A tryptophan lies in a loop at this binding site, near a leucine and a helix-borne proline. The target is a STAS/SEC14 domain-containing protein from Colwellia, and the design is a 65-residue minibinder.

Target sequence: MNAHGSYKLEVNRNTVTFIAYDAWNYEAAIEWGKEFKSIVLQMNNEPWACLVDLTEWELATPDTRSYISELYLWLNNQNLKYLVVVFGLSIQKEILEKTYKILTNVEKKYCEDIGKANNWLNSVGF

Starting binder: MDSDDEDERRRERLADQAEVLEILIRHVRELTRNRSNSARGRRERRVARRLIQEYFFFLFRFLNQ

This is the structural model for those sequences.
Amino acid sequence: MNAHGSYKLEVNRNTVTFIAYDAWNYEAAIEWGKEFKSIVLQMNNEPWACLVDLTEWELATPDTRSYISELYLWLNNQNLKYLVVVFGLSIQKEILEKTYKILTNVEKKYCEDIGKANNWLNSVGF
Amino acid sequence: MDSDDEDERRRERLADQAEVLEILIRHVRELTRNRSNSARGRRERRVARRLIQEYFFFLFRFLNQ
Repeated sequence: MNAHGSYKLEVNRNTVTFIAYDAWNYEAAIEWGKEFKSIVLQMNNEPWACLVDLTEWELATPDTRSYISELYLWLNNQNLKYLVVVFGLSIQKEILEKTYKILTNVEKKYCEDIGKANNWLNSVGF
Repeated sequence: MDSDDEDERRRERLADQAEVLEILIRHVRELTRNRSNSARGRRERRVARRLIQEYFFFLFRFLNQ
């Protein structure tokens, strides 16, 4: 099955911006996971923050969610300090809260507006 | 030991997917009760229905593997 959905990953200093588009399947998650893991490892375990922009994202299939959840278990040992998630739809938020509970020792915030998300990151030094 | 660990992970994934499906069904019921004809309302209903279809399809495949 071909990858469906797309993404953009940007790194500025120790802040990673992850933007997701459309509906994701397993193949899209694999492509994203390879790039995301590489970026995280290049942080050399320095403290970092992540902004996840889901305003143009629709959904992830069940196997996609399972893969991402497994990746996030690994992420617990990679020194992520702050996570802010910009959601587009209310149904996304509840499912995302369940997914992101996997991340422990990370301060999390959920916003509907990317401006508020950036302000929060700036307020904690990112 | 490998087989037991894989069975436990499989059960955990199934339980998680069932919990997500419960969330989806609740949201669809609420969206139907409080129907909005805005662009956002239509998008929310379309996405929720698509997610339910994906979760039912995945569960069906799992049970019939």

All structures and binding effects here are model predictions, not experimental findings. Every replacement is in the binder, and each variant is compared with the baseline, the best design so far.

## Variant 1

Q: In helix 1, R13 grazes target S66 and E70, D16 pairs with target R65 and K98, V20 meets target R65, I95 and K98, and L24 meets target I91 and I95. Are R13->K, D16->A, V20->A and L24->M worth making?

A: Probably not; binding is predicted to fall sharply. The model cannot place the binder reliably. Lost salt bridges and nonpolar packing may both contribute.

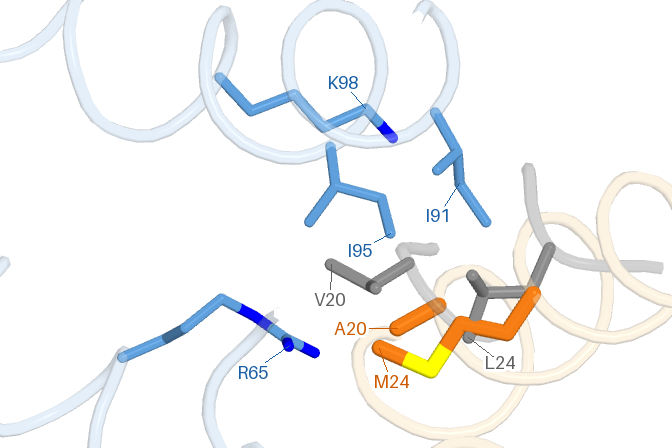
L24->M and V20->A near target R65, I91, I95 and K98, with old side chains gray, new ones orange and target residues blue. Only one of the repeated predictions is pictured each time, with dashes for its possible hydrogen bonds; only those that persist from model to model count as bonds in the text.

## Variant 2

Q: R11, in helix 1, makes no lasting target contact. Would R11->E raise or lower binding?

A: Raise it, the model predicts, and this becomes the baseline. E11 also stays off the target. Binder Q17 gains a hydrogen bond to target R65 and binder V47 loses packing on target L59, but these shifts do not clearly explain the gain.

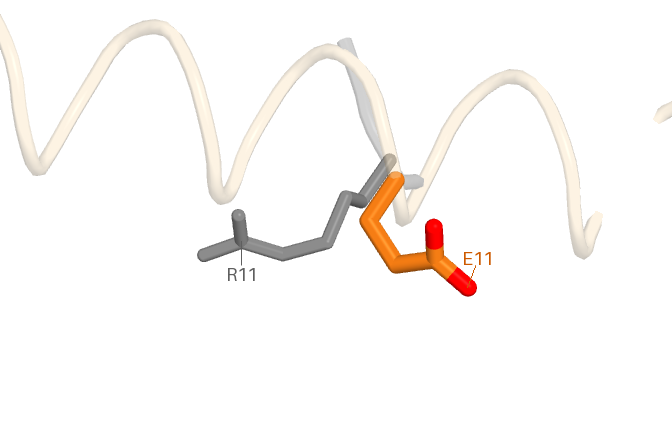
R11->E, with no target residue near enough to draw.

## Variant 3

Q: E19 and R26, in helix 1, form salt bridges with target K98 and E94 respectively, and L51, in helix 2, rests on target L59. Would you expect E19->R, R26->A and L51->Q to help engagement?

A: No, they are predicted to hinder it. Q51 keeps the packing and hydrogen-bonds to the backbone of target A60, but the bridges disappear and R19 puts positive charge beside target K98. The electrostatic cost probably outweighs the new bond.

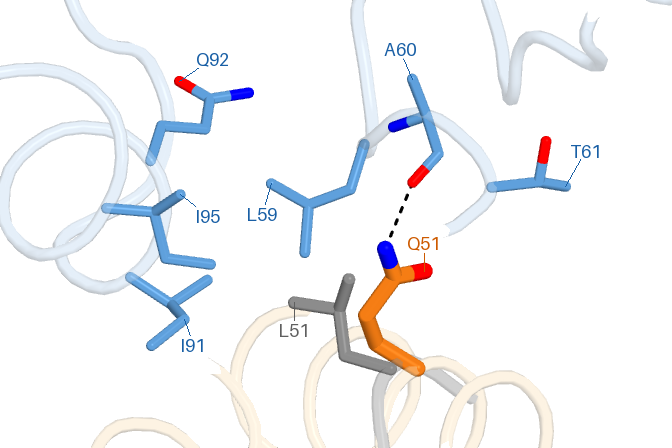
L51->Q near target L59, A60, T61 and I91.

## Variant 4

Q: Along helix 2, L51 touches target L59, E54 touches target T61 and P62, and F58 touches target P62. Would L51->F, E54->I and F58->Y loosen the binder's hold?

A: No, the predicted hold tightens, and all three join the baseline. F51 covers target A23, L59 and A60, Y58 spans target T61, P62 and D63, and I54 only brushes target T61. Broader aromatic packing is a plausible cause, though no replacement is tested alone.

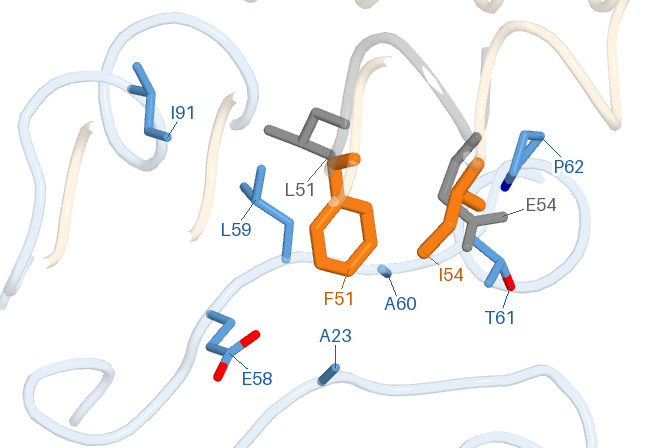
L51->F and E54->I near target A23, L59, A60, T61 and P62.

## Variant 5

Q: In helix 2, R40, R43 and Y55 hydrogen-bond to the target backbone at G88, W57 and A60 respectively. R40 also pairs with target E112, R43 lies on target L89, and Y55 on target T61 and P62. Do R40->Q, R43->E and Y55->S compromise binding?

A: Yes, predicted binding suffers badly. Q40 keeps only the backbone bond, E43 faces the like charge of target E58, and S55 scarcely reaches target P62. Repulsion and lost packing likely combine.

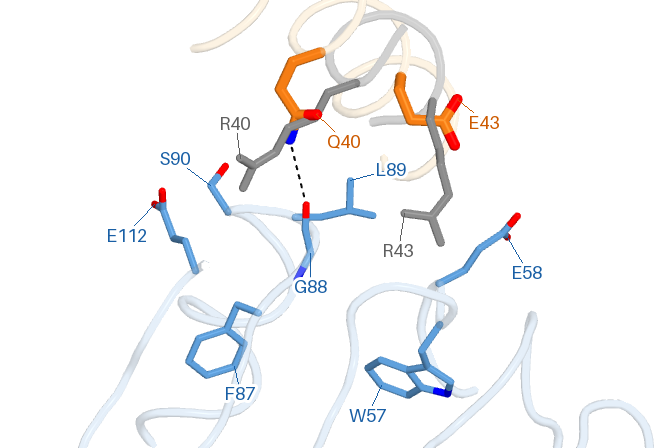
R43->E and R40->Q near target W57, E58, G88, L89 and E112.

## Variant 6

Q: E30, in helix 1, has no steady partner on the target. Is E30->R worth making?

A: Not for binding; little change is expected, and the baseline stays. R30 only grazes target E94, perhaps too lightly for the opposite charges to matter.

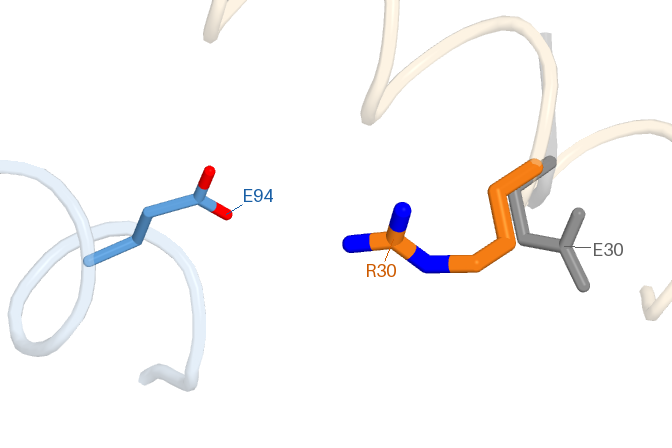
E30->R near target E94.

## Variant 7

Q: I23, in helix 1, lies against target E94 and I95. In helix 2, R50 bonds to target H4 and E58, F51 covers target A23, L59 and A60, and Y58 spans target T61 to D63. Would I23->V, R50->W, F51->R and Y58->R raise or lower binding?

A: Lower it greatly, by prediction. No dependable bound arrangement emerges. Putting charges where aromatic rings packed is a likely cause, though the other replacements may contribute.

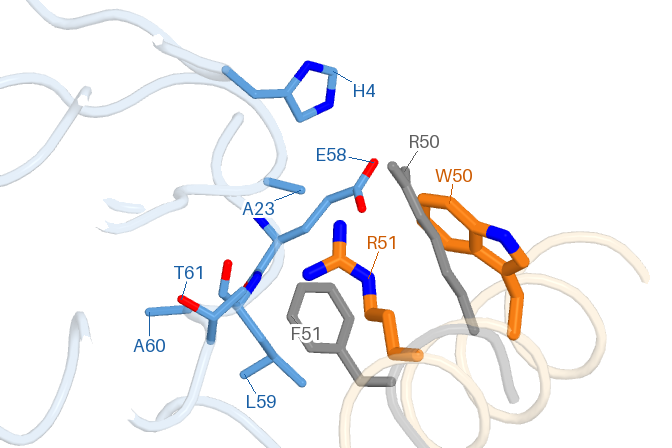
F51->R and R50->W, laid onto the earlier design's pose, near target H4, A23, E58, L59 and A60.

## Variant 8

Q: In helix 1, I25 and E30 lack steady target contacts, while H27 touches target S90 and I91 and hydrogen-bonds to target E94. A48, in helix 2, skims target I91. Would you expect I25->L, H27->S, E30->R and A48->V to help engagement?

A: Yes, they are predicted to help, and all four enter the baseline. V48 packs against target I91, and R30 takes over from binder R26 in pairing with target E94. S27 only brushes target I91, and L25 stays clear. Since E30->R alone changes little, the gain may come from the added packing, or from the smaller S27 making room for R30.

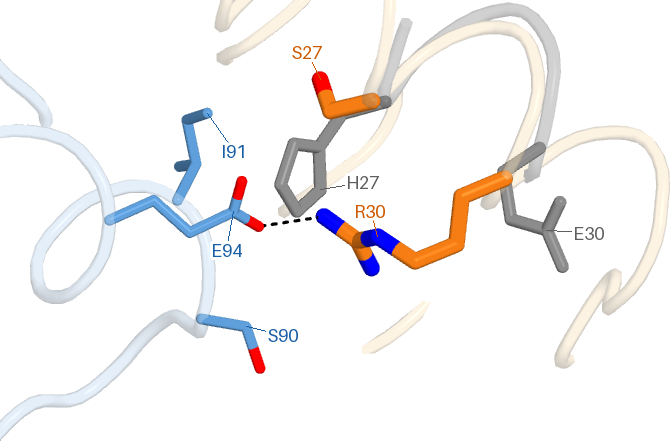
H27->S and E30->R near target S90, I91 and E94.

## Variant 9

Q: V47, in helix 2, nestles among target E58, L59 and L89. Would V47->A loosen the hold?

A: Yes, the predicted hold loosens drastically, leaving no convincing complex. This replacement stands alone, so the loss belongs to it. Valine's branches probably fill a space between the target leucines that alanine cannot.

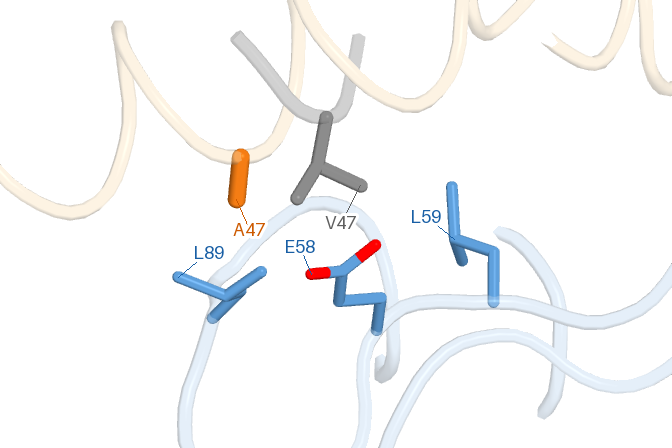
V47->A near target E58, L59 and L89.

## Variant 10

Q: I23 now leans on target E94. Does I23->L compromise binding?

A: No, predicted binding is about the same, and the baseline stays. L23 packs against target I95 instead, apparently an even trade between similar nonpolar side chains.

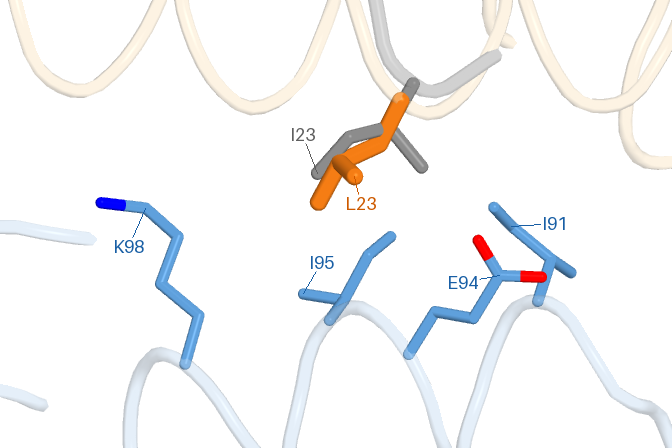
I23->L near target I91, E94, I95 and K98.

## Variant 11

Q: R13 touches target S66, R40 bonds to target G88 and E112, and R50 pairs with target E58. E44, in helix 2, lies along target L89 to I91, hydrogen-bonding to the backbone of S90 and I91. Are R13->A, R40->K, E44->A and R50->T worth making?

A: Not for binding; no real change is expected, and none is kept. A13 and T50 lose contact, while K40 and A44 retain only glancing ones. Compensation may come from binder R46 pairing with target E58 and binder Y55 bonding to the backbone of target A60.

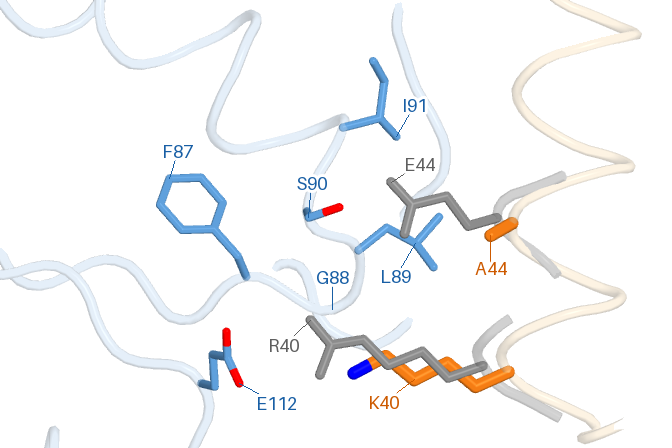
R40->K and E44->A near target G88, L89, S90, I91 and E112.

## Variant 12

Q: R40 and E44 hold the target stretch from G88 to I91, F51 covers target A23, L59 and A60, and Y55 rests on target P62. Would R40->N, E44->D, F51->V and Y55->N raise or lower binding?

A: Lower it steeply, the model predicts, and it finds no trustworthy placement. Every new side chain is shorter, so helix 2 plausibly loses reach along its length.

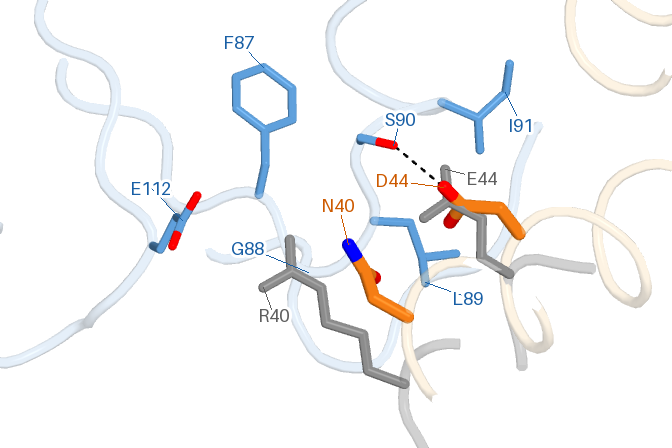
E44->D and R40->N near target G88, L89, S90, I91 and E112.

## Variant 13

Q: I23 meets target E94, R40 bonds to target G88 and E112, and Y55 meets target P62. Would you expect I23->L, R40->K and Y55->F to help engagement?

A: No, modelled engagement seems unaffected, and the baseline stands. L23 shifts to target I95, K40 barely reaches arginine's former partners, and F55 lies against target P62 and R65. The tyrosine hydroxyl appears dispensable.

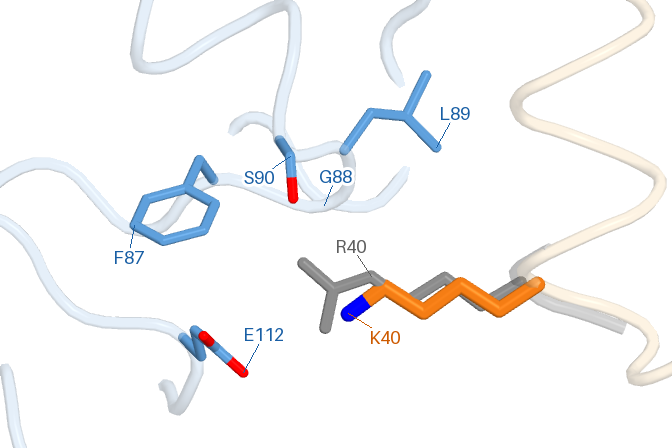
R40->K near target F87, G88, L89 and E112.

## Variant 14

Q: A15, in helix 1, has no regular contact with the target. Would A15->E loosen the hold?

A: No, the predicted hold is essentially unchanged, and the baseline stays. E15 finds no partner either, presumably because it lies outside the interface.

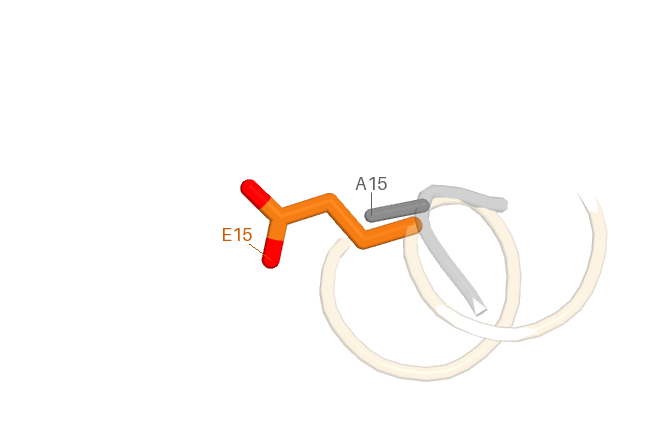
A15->E, with no target residue near enough to draw.

## Variant 15

Q: I23 touches target E94, E44 bonds to the backbone of target S90 and I91, and Y55 touches target P62. Do I23->L, E44->G and Y55->F compromise binding?

A: Yes, predicted binding is severely compromised, with no reliable bound structure. Variant 13 tolerates I23->L and Y55->F, which points to E44->G. Because variant 11 tolerates alanine here, glycine's tendency to destabilize helices is a likelier reason than lost hydrogen bonds alone.

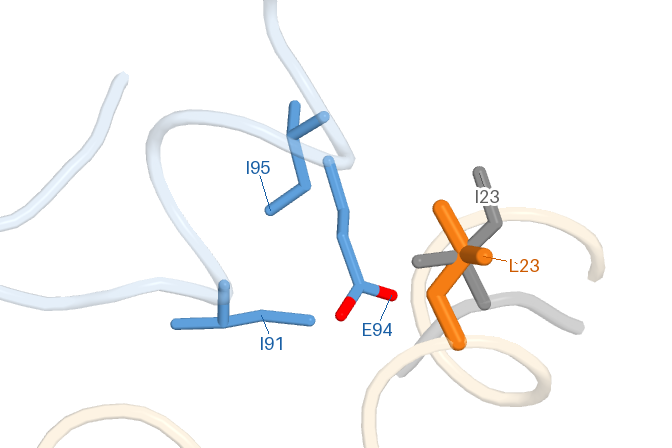
I23->L near target I91, E94 and I95.

## Variant 16

Q: I23, E44 and Y55 again start against target E94, L89 to I91, and P62 respectively. Are I23->V, E44->D and Y55->F worth making?

A: Probably not; a large fall in binding is predicted. V23 and F55 keep their partners, but D44 retains only packing on target L89, and binder D16 loses its bridge to target K98. Aspartate may leave a charge short of the target backbone, and it favors helices less than glutamate or alanine. A cost from I23->V cannot be excluded.

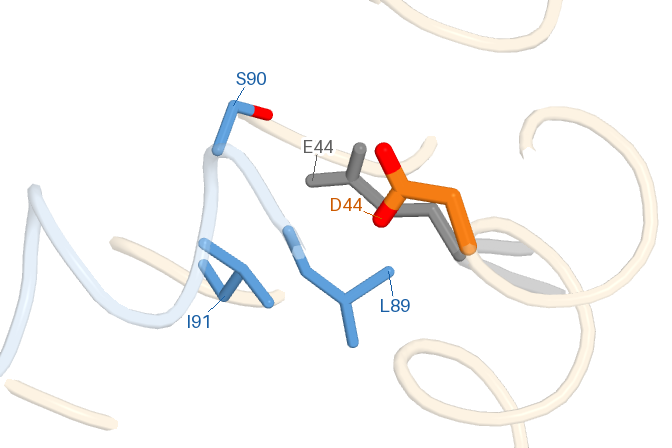
E44->D near target L89, S90 and I91.

## The resulting design

Variant 8 is the best overall, with predicted binding far better than the start. It carries R11->E, I25->L, H27->S, E30->R, A48->V, L51->F, E54->I and F58->Y.

Final binder: MDSDDEDERREERLADQAEVLEILLRSVRRLTRNRSNSARGRRERRVVRRFIQIYFFYLFRFLNQ

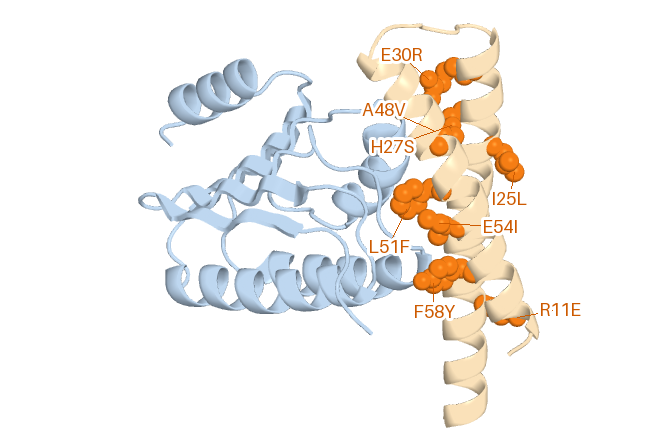
The final complex, with the target pale blue, the binder pale orange and side chains that differ from the start as orange spheres.

## What this target wants

The predictions favor nonpolar packing from helix 2, most clearly V47 against target L59 and L89. They also favor V48 on target I91, F51 over target A23, L59 and A60, and aromatic rings at binder positions 55 and 58 around target P62, though this evidence comes from grouped replacements. Helix 1 adds V20 and L24 against target I95.

Around this core, the favored design matches charges: binder D16 and E19 face the basic patch of target R65 and K98, and binder R30 pairs with target E94. Binder R43 and E44 hydrogen-bond to the target backbone. In the combinations tried, the binder tolerates leucine at 23, lysine at 40, alanine at 44 and phenylalanine at 55.

The predictions argue against shrinking binder V47 and, less directly, against glycine or aspartate at 44, removing the aromatic rings, or placing like charges beside target K98 and E58.